The target was an AraC effector-binding domain-containing protein from Pseudoalteromonas, possibly a single domain of it.

Target sequence: MEVKTFAPRQVVGISTRTNNHYEQTEGEGHIIQLWQTFNQRYTPLLNQGATLYGIYSHYESDHHGDFKATVATDAAELIAHADKDQALQPQQLNAGRYLSFAAQGEMPQTVIRLWELVWRYFEQTDCPYQRAYLQDIEIYHHSDEVEIAISIL

Starting design, a 64-residue minibinder: SSSSDDQEDRRLLWSAIFLASALARAYQYWRGNPTPEERERLERIRRQAQELVAEYRRRVEARR

Backbone model:
Amino acid sequence: MEVKTFAPRQVVGISTRTNNHYEQTEGEGHIIQLWQTFNQRYTPLLNQGATLYGIYSHYESDHHGDFKATVATDAAELIAHADKDQALQPQQLNAGRYLSFAAQGEMPQTVIRLWELVWRYFEQTDCPYQRAYLQDIEIYHHSDEVEIAISIL
Amino acid sequence: SSSSDDQEDRRLLWSAIFLASALARAYQYWRGNPTPEERERLERIRRQAQELVAEYRRRVEARR
């Protein structure tokens, strides 16, 4: 894990509003449906090397409240397509300080373990960092590689 | 064409990844004491994600 300072980055994507309680009670939560829509409409337009982002932002409070979930990419081919598709909205990956956790390996086990590590890290007594609840970013550089960047104070 | 097969393969793989991501993000909400029902539901979702990955692998293997 590593402290990173991100520069701002333009992306395009689709969004929904949800909360973690809702997401855990049904296998067809809003986040899953959002990714399904993205996969049906936009993933076919992307080159295999395109980076995909899961963006969690506009937190009502902390991880117990409502937040905005976004599926997005900065792939040039989809940015160019956005003028022709009103459902694709420009969004920005915010500049700022992040605690970054990264892993590479077989999915889905790798992303499951990485999130468990993230949650365990921030629940420890005397954790050196506090979550800012500004914007948290799940980054898929490849289908076997994931980075989770948590905004920190 | 193989382009259509490649798109379906990617759809299966990303569906599995995102199902698992949504599950893992929500799992910590329960923190400590999920009910037996909640635990069983989490395990069903985990198995679904694993089955999607297994289907993806079978498709890729069949075209070698």
């Amino acid at each position: 894990m590593e402290v990173k300072t991100f520069a701002p980055r333009q992306v395009v994507g689709i969004s929904t509003r949800t909360n973690n309680h809702y997401e855990q009670t049904e296998g067809e939560g809003h986040i899953i449906q959002l990714w399904q829509t993205f996969n049906q409409r936009y993933t076919p337009l992307l080159n295999q090397g395109a980076t995909l982002y899961g963006i969690y932002s506009h937190y009502e409070s902390d991880h117990h409240g409502d937040f905005k979930a976004t599926v997005a990419t900065d792939a040039a081919e989809l940015i160019a397509h956005a003028d022709k598709d009103q459902a694709l909205q420009p969004q920005q990956l915010n500049a700022g300080r992040y605690l970054s956790f990264a892993a590479q390996g077989e999915m889905p086990q790798t992303v499951i373990r990485l999130w468990e590590l993230v949650w365990r890290y921030f629940e420890q007594t005397d954790c050196p960092y506090q979550r800012a609840y500004l914007q948290d970013i799940e980054i898929y550089h490849h289908s076997d590689e994931v980075e989770i960047a948590i905004s920190i104070l | 064409s193989s382009s259509s097969d490649d798109q379906e393969d990617r759809r299966l793989l990303w569906s599995a990844i995102f199902l698992a991501s949504a599950l893992a993000r929500a799992y910590q909400y329960w923190r400590g004491n999920p009910t037996p029902e909640e635990r069983e539901r989490l395990e069903r979702i985990r198995r679904q994600a694993q089955e999607l990955v297994a289907e993806y692998r079978r498709r890729v293997e069949a075209r070698r």

The target site combined helices, strands and loops, with hydrophobic and aromatic residues (I32, W35, L52, M107, W115, W119, Y140) alongside polar and acidic ones (N20, Q24, E106, E123, E138). The starting binder engaged it mainly through helix 1, with further contacts from helix 2. All structures and binding effects described here were computed, and none was measured experimentally.

## Step 1: R41Q

R41Q, in binder helix 2, scored about level with the starting design and was not kept. The arginine had hydrogen-bonded to the backbone of target Q24 and E26, whereas glutamine only grazed that segment. New contacts elsewhere, including a hydrogen bond from binder S21 to target W115, may have offset the loss.

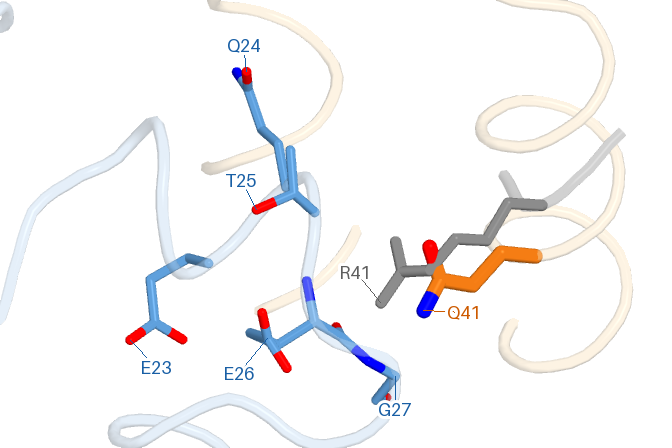
R41Q beside target E23 to G27, with the old side chain in gray, the new one in orange and target residues in blue. In every panel, a dashed line is a polar contact in that particular model; some don't hold up in repeat predictions, and the text doesn't count them.

## Step 2: R57Y

R57Y, also in helix 2, left predicted binding essentially unchanged and was set aside. Tyrosine gave up the salt bridge to target E106 and found no stable partner, suggesting that this charge pair contributed little.

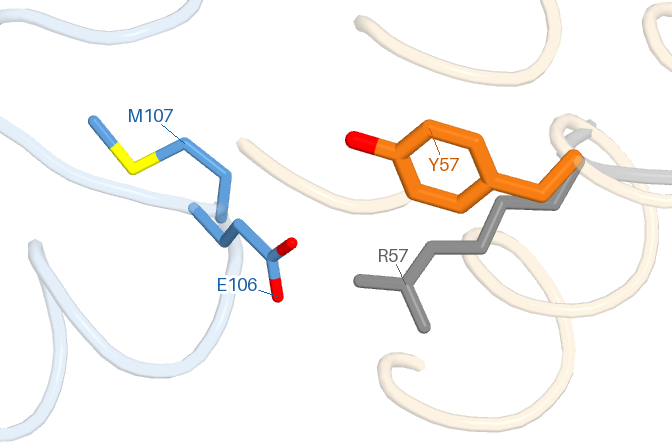
R57Y with target E106 and M107.

## Step 3: A20G

A20G, in helix 1, was predicted to bind better and became the best design so far. Alanine had rested against target P108 and I112, while glycine only skimmed these residues and V111. Although glycine usually costs helix stability, removing the methyl group may have let the helix settle more comfortably against the target.

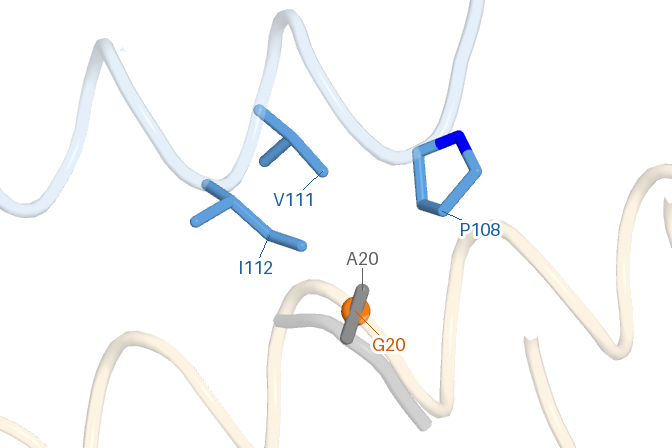
A20G with target P108, V111 and I112.

## Step 4: W14M

W14M, in helix 1, scored far below the best design so far and was discarded. Tryptophan had lain against target L52, Y140, H142 and S143, but the methionine variant could not be placed reliably. A flexible chain probably could not substitute for the broad, rigid indole ring.

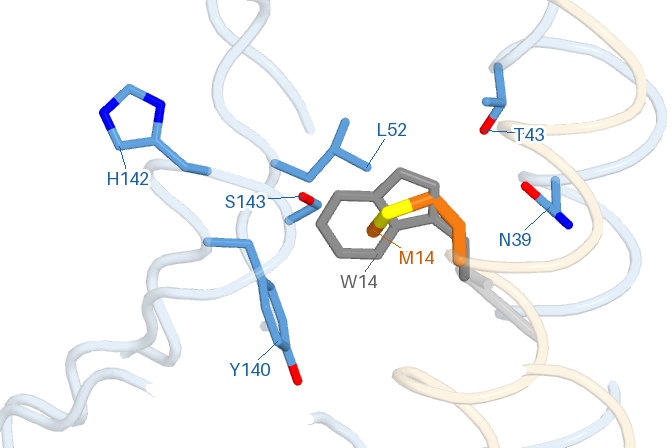
W14M among target residues including L52, Y140, H142 and S143.

## Step 5: A16L

A16L, in helix 1, was expected to reduce affinity and was not retained. Alanine had made only glancing contact with target P108. With leucine the binding arrangement was uncertain, so crowding by the larger side chain remained a conjecture.

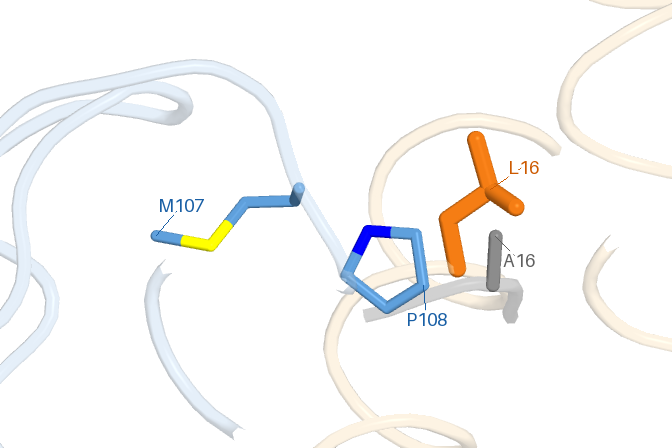
A16L with target M107 and P108.

## Step 6: L42Y

L42Y, in helix 2, was superior by the score and was carried forward with A20G. Neither side chain contacted the target consistently. Elsewhere, binder R10 gained contact with target Q48 and binder Y27 with target W119, so the benefit may have been indirect.

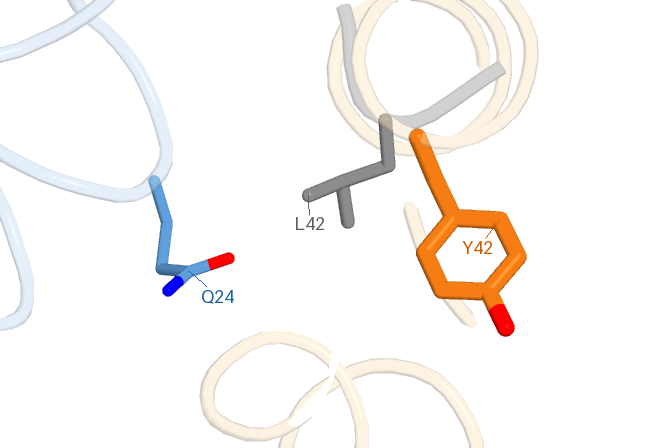
L42Y with target Q24.

## Step 7: A24L

A24L, in helix 1, was predicted to destabilize the complex severely and was dropped. Alanine had sat against target W115, and no dependable placement emerged for the leucine variant. The space beside that ring was probably too small for a larger side chain.

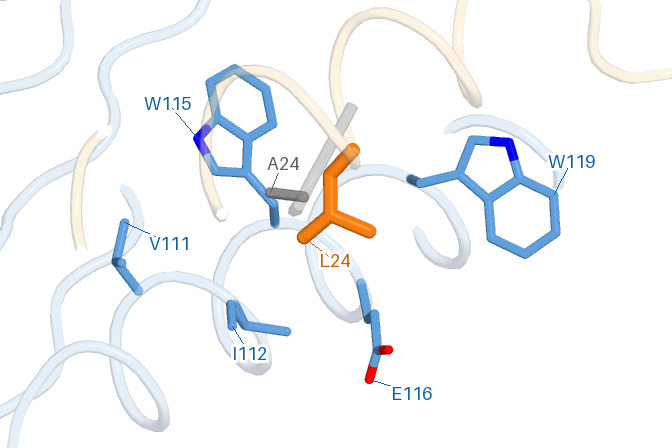
A24L with target V111, I112, W115, E116 and W119.

## Step 8: Q28P

Q28P, late in helix 1, scored far above the best design so far and was adopted. Proline kept the contact that glutamine had made with target W119. Meanwhile, binder R25 gained a hydrogen bond to target N20 and contact with target F67, and binder S21 met target V111. Proline restricts the backbone and often bends helices, so it may have reshaped this end of the helix to suit the site.

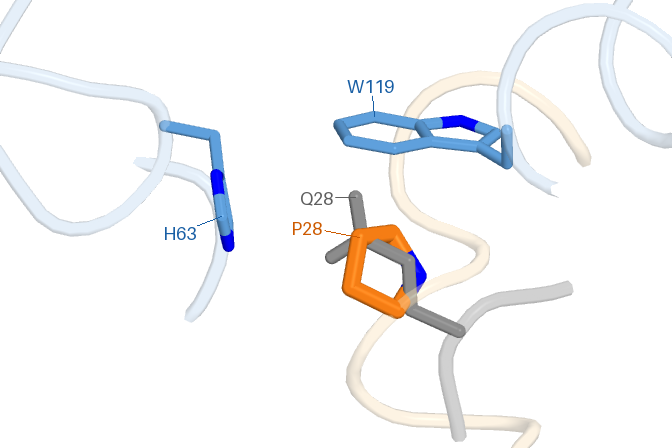
Q28P with target H63 and W119.

## Step 9: E61A

E61A, near the end of helix 2, made no appreciable difference to the score and was not kept. Consistent with this, neither residue had a persistent contact with the target.

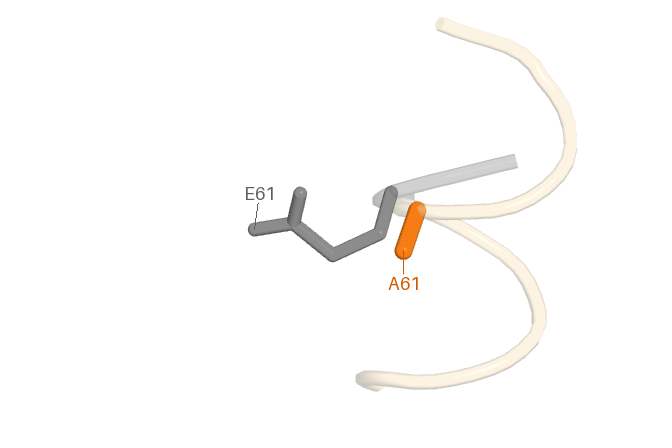
E61A, with no target residue close enough to be drawn.

## Step 10: I17M

I17M, in helix 1, was predicted to bind far worse and was rejected. Methionine touched the same target residues as isoleucine (M107, Y140 and S143), but binder W14 lost contact with target Y140, and binder L13 with target S143. The longer, unbranched chain may have disturbed the neighboring packing.

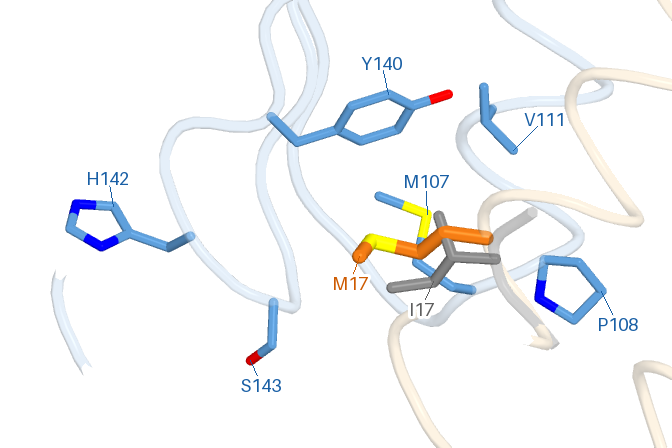
I17M among target residues including M107, Y140 and S143.

## Step 11: A16L

A16L, now tested with L42Y + Q28P in place, was far inferior by the score and was again discarded. Like alanine, leucine only brushed target P108. Binder W14 lost contact with target H142, and binder R41 lost its hydrogen bond to the backbone of target Q24. The extra bulk may have shifted the binder without adding useful packing.

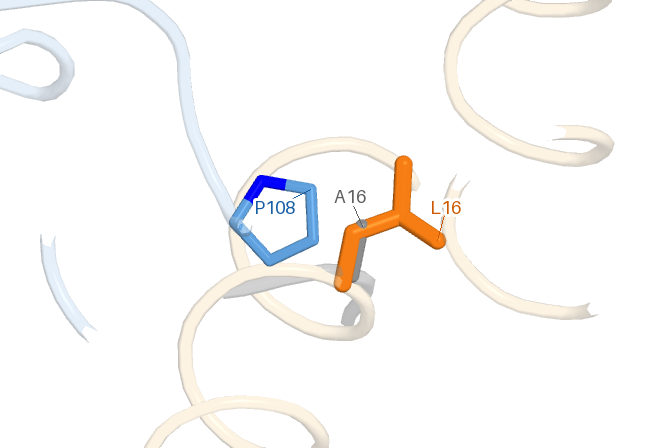
A16L with target P108.

## Step 12: Q7R

Q7R, early in helix 1, was neutral for predicted affinity and was not carried forward. Arginine lay more fully against target P44 than glutamine had, while binder R41 lost a hydrogen bond to the backbone of target E28. These changes were presumably minor or cancelled out.

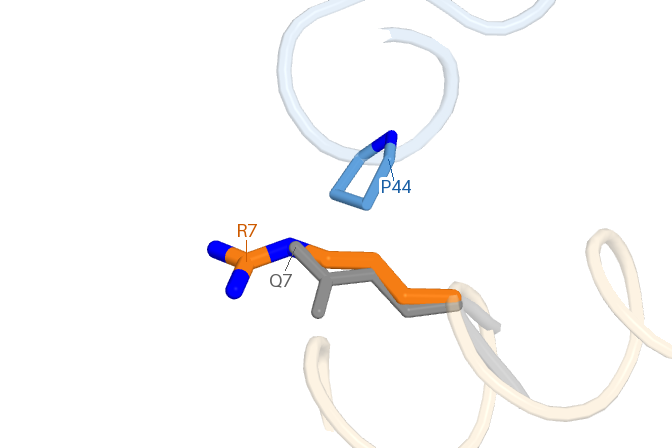
Q7R with target P44.

## Step 13: I17L

I17L scored below the best design so far, so isoleucine stayed. Leucine preserved the contacts with target M107, Y140 and S143, but others shifted: binder S21 left target V111, while binder A49 and Q50 reached target P108. Together with the methionine result, this suggested that the position depended on isoleucine's branched shape as well as its hydrophobicity.

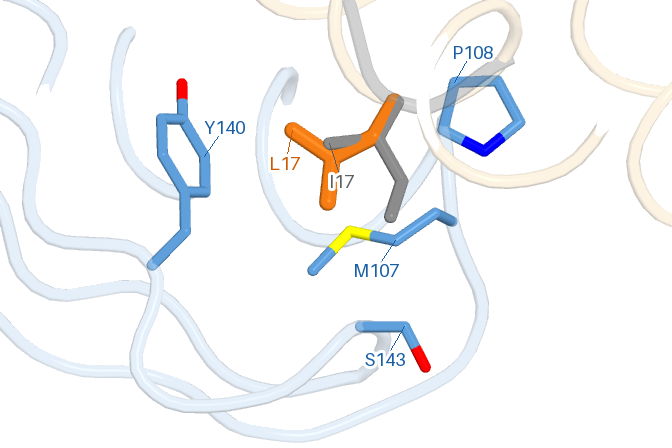
I17L with target M107, P108, Y140 and S143.

## Step 14: A26L

A26L, in helix 1, was expected to enhance affinity and was retained. Alanine had scarcely reached target N20, E23 and Q24, whereas leucine nestled against them, plausibly covering the nonpolar portions of these polar residues. Binder Y27 also gained a hydrogen bond to target R120, and binder Y29 one to the backbone of target H63, although binder R25 lost some contacts.

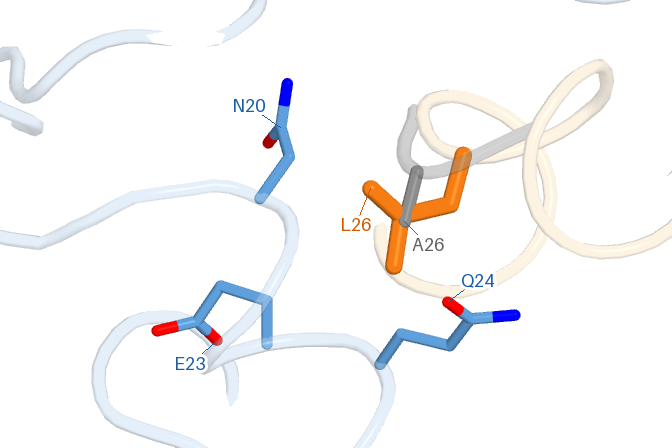
A26L with target N20, E23 and Q24.

## Step 15: W14V

W14V was predicted to destabilize the complex and was not kept. Valine touched target N39 and L52 but no longer reached Y140, H142 or S143. As with methionine, the likely shortfall was the loss of the large aromatic surface that had spanned this patch.

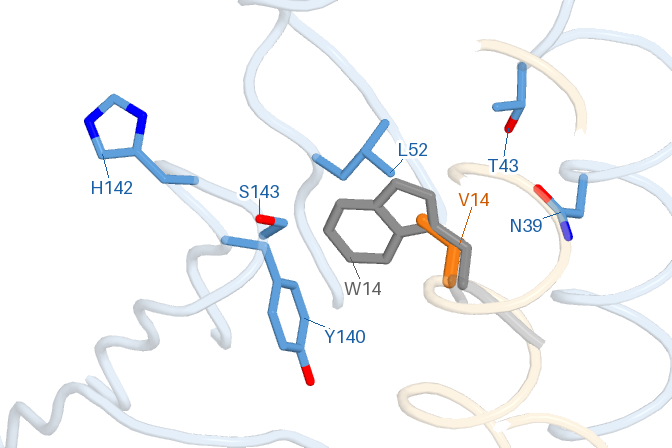
W14V among target residues including N39, L52, Y140, H142 and S143.

## Step 16: A22H

A22H, in helix 1, scored on a par with the best design so far, which remained unchanged. Histidine kept alanine's contact with target I32 and added target E23, but binder L26 lost target Q24. The larger residue appeared to be tolerated without net benefit.

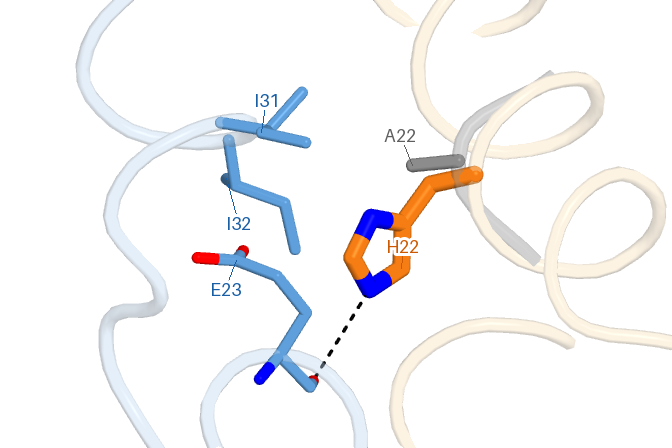
A22H with target E23, I31 and I32.

## Step 17: P28Q

P28Q, which restored the original residue, was predicted to bind far worse, and proline was kept. Glutamine maintained contact with target W119 and even hydrogen-bonded to it. However, binder W14, A24 and R25 lost contact with target H142, I112 and W115, respectively. This supported the inference that proline helped by positioning the rest of helix 1.

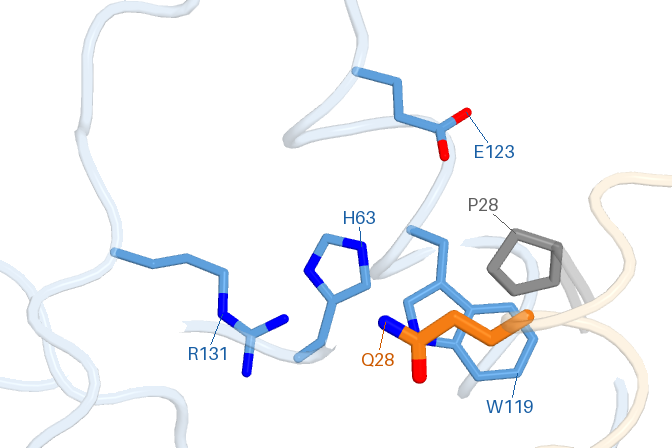
P28Q with target H63, W119, E123 and R131.

## Final design and target preferences

The best design overall, reached in step 14, carried A20G + A26L + Q28P + L42Y. It scored far above the starting design, and its interface was predicted with confidence.

Final sequence: SSSSDDQEDRRLLWSAIFLGSALARLYPYWRGNPTPEERERYERIRRQAQELVAEYRRRVEARR

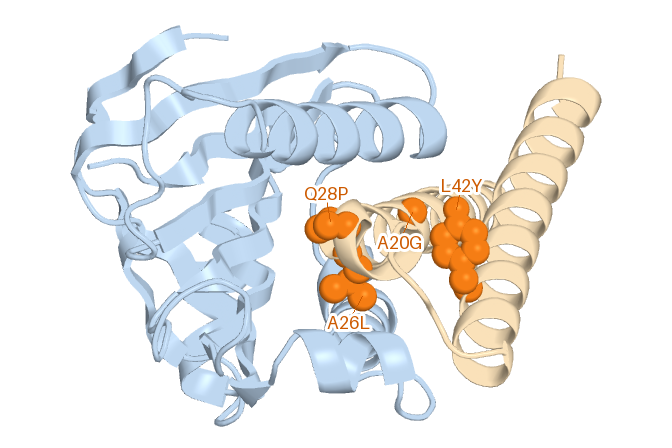
The final complex, with the target in pale blue, the binder in pale orange and side chains that differ from the start as orange spheres.

The predictions favored an interface carried by binder helix 1, with a large aromatic W14 against target L52, Y140 and H142, and a branched I17 against target M107 and Y140. They also favored small residues at binder positions 16, 20 and 24, along target P108 to W115, leucine at 26 against target N20, E23 and Q24, and proline at 28 beside target W119. Tyrosine at binder position 42 was preferred despite lacking a consistent target contact. Binder F18, S21, R25, Y27 and Y29 supplied further packing and hydrogen bonds, but were never varied.

The replacements tested at binder positions 7, 22, 41, 57 and 61 made little difference. The predictions argued against shrinking binder W14, exchanging I17 for leucine or methionine, enlarging A16 or A24 to leucine, and returning P28 to glutamine.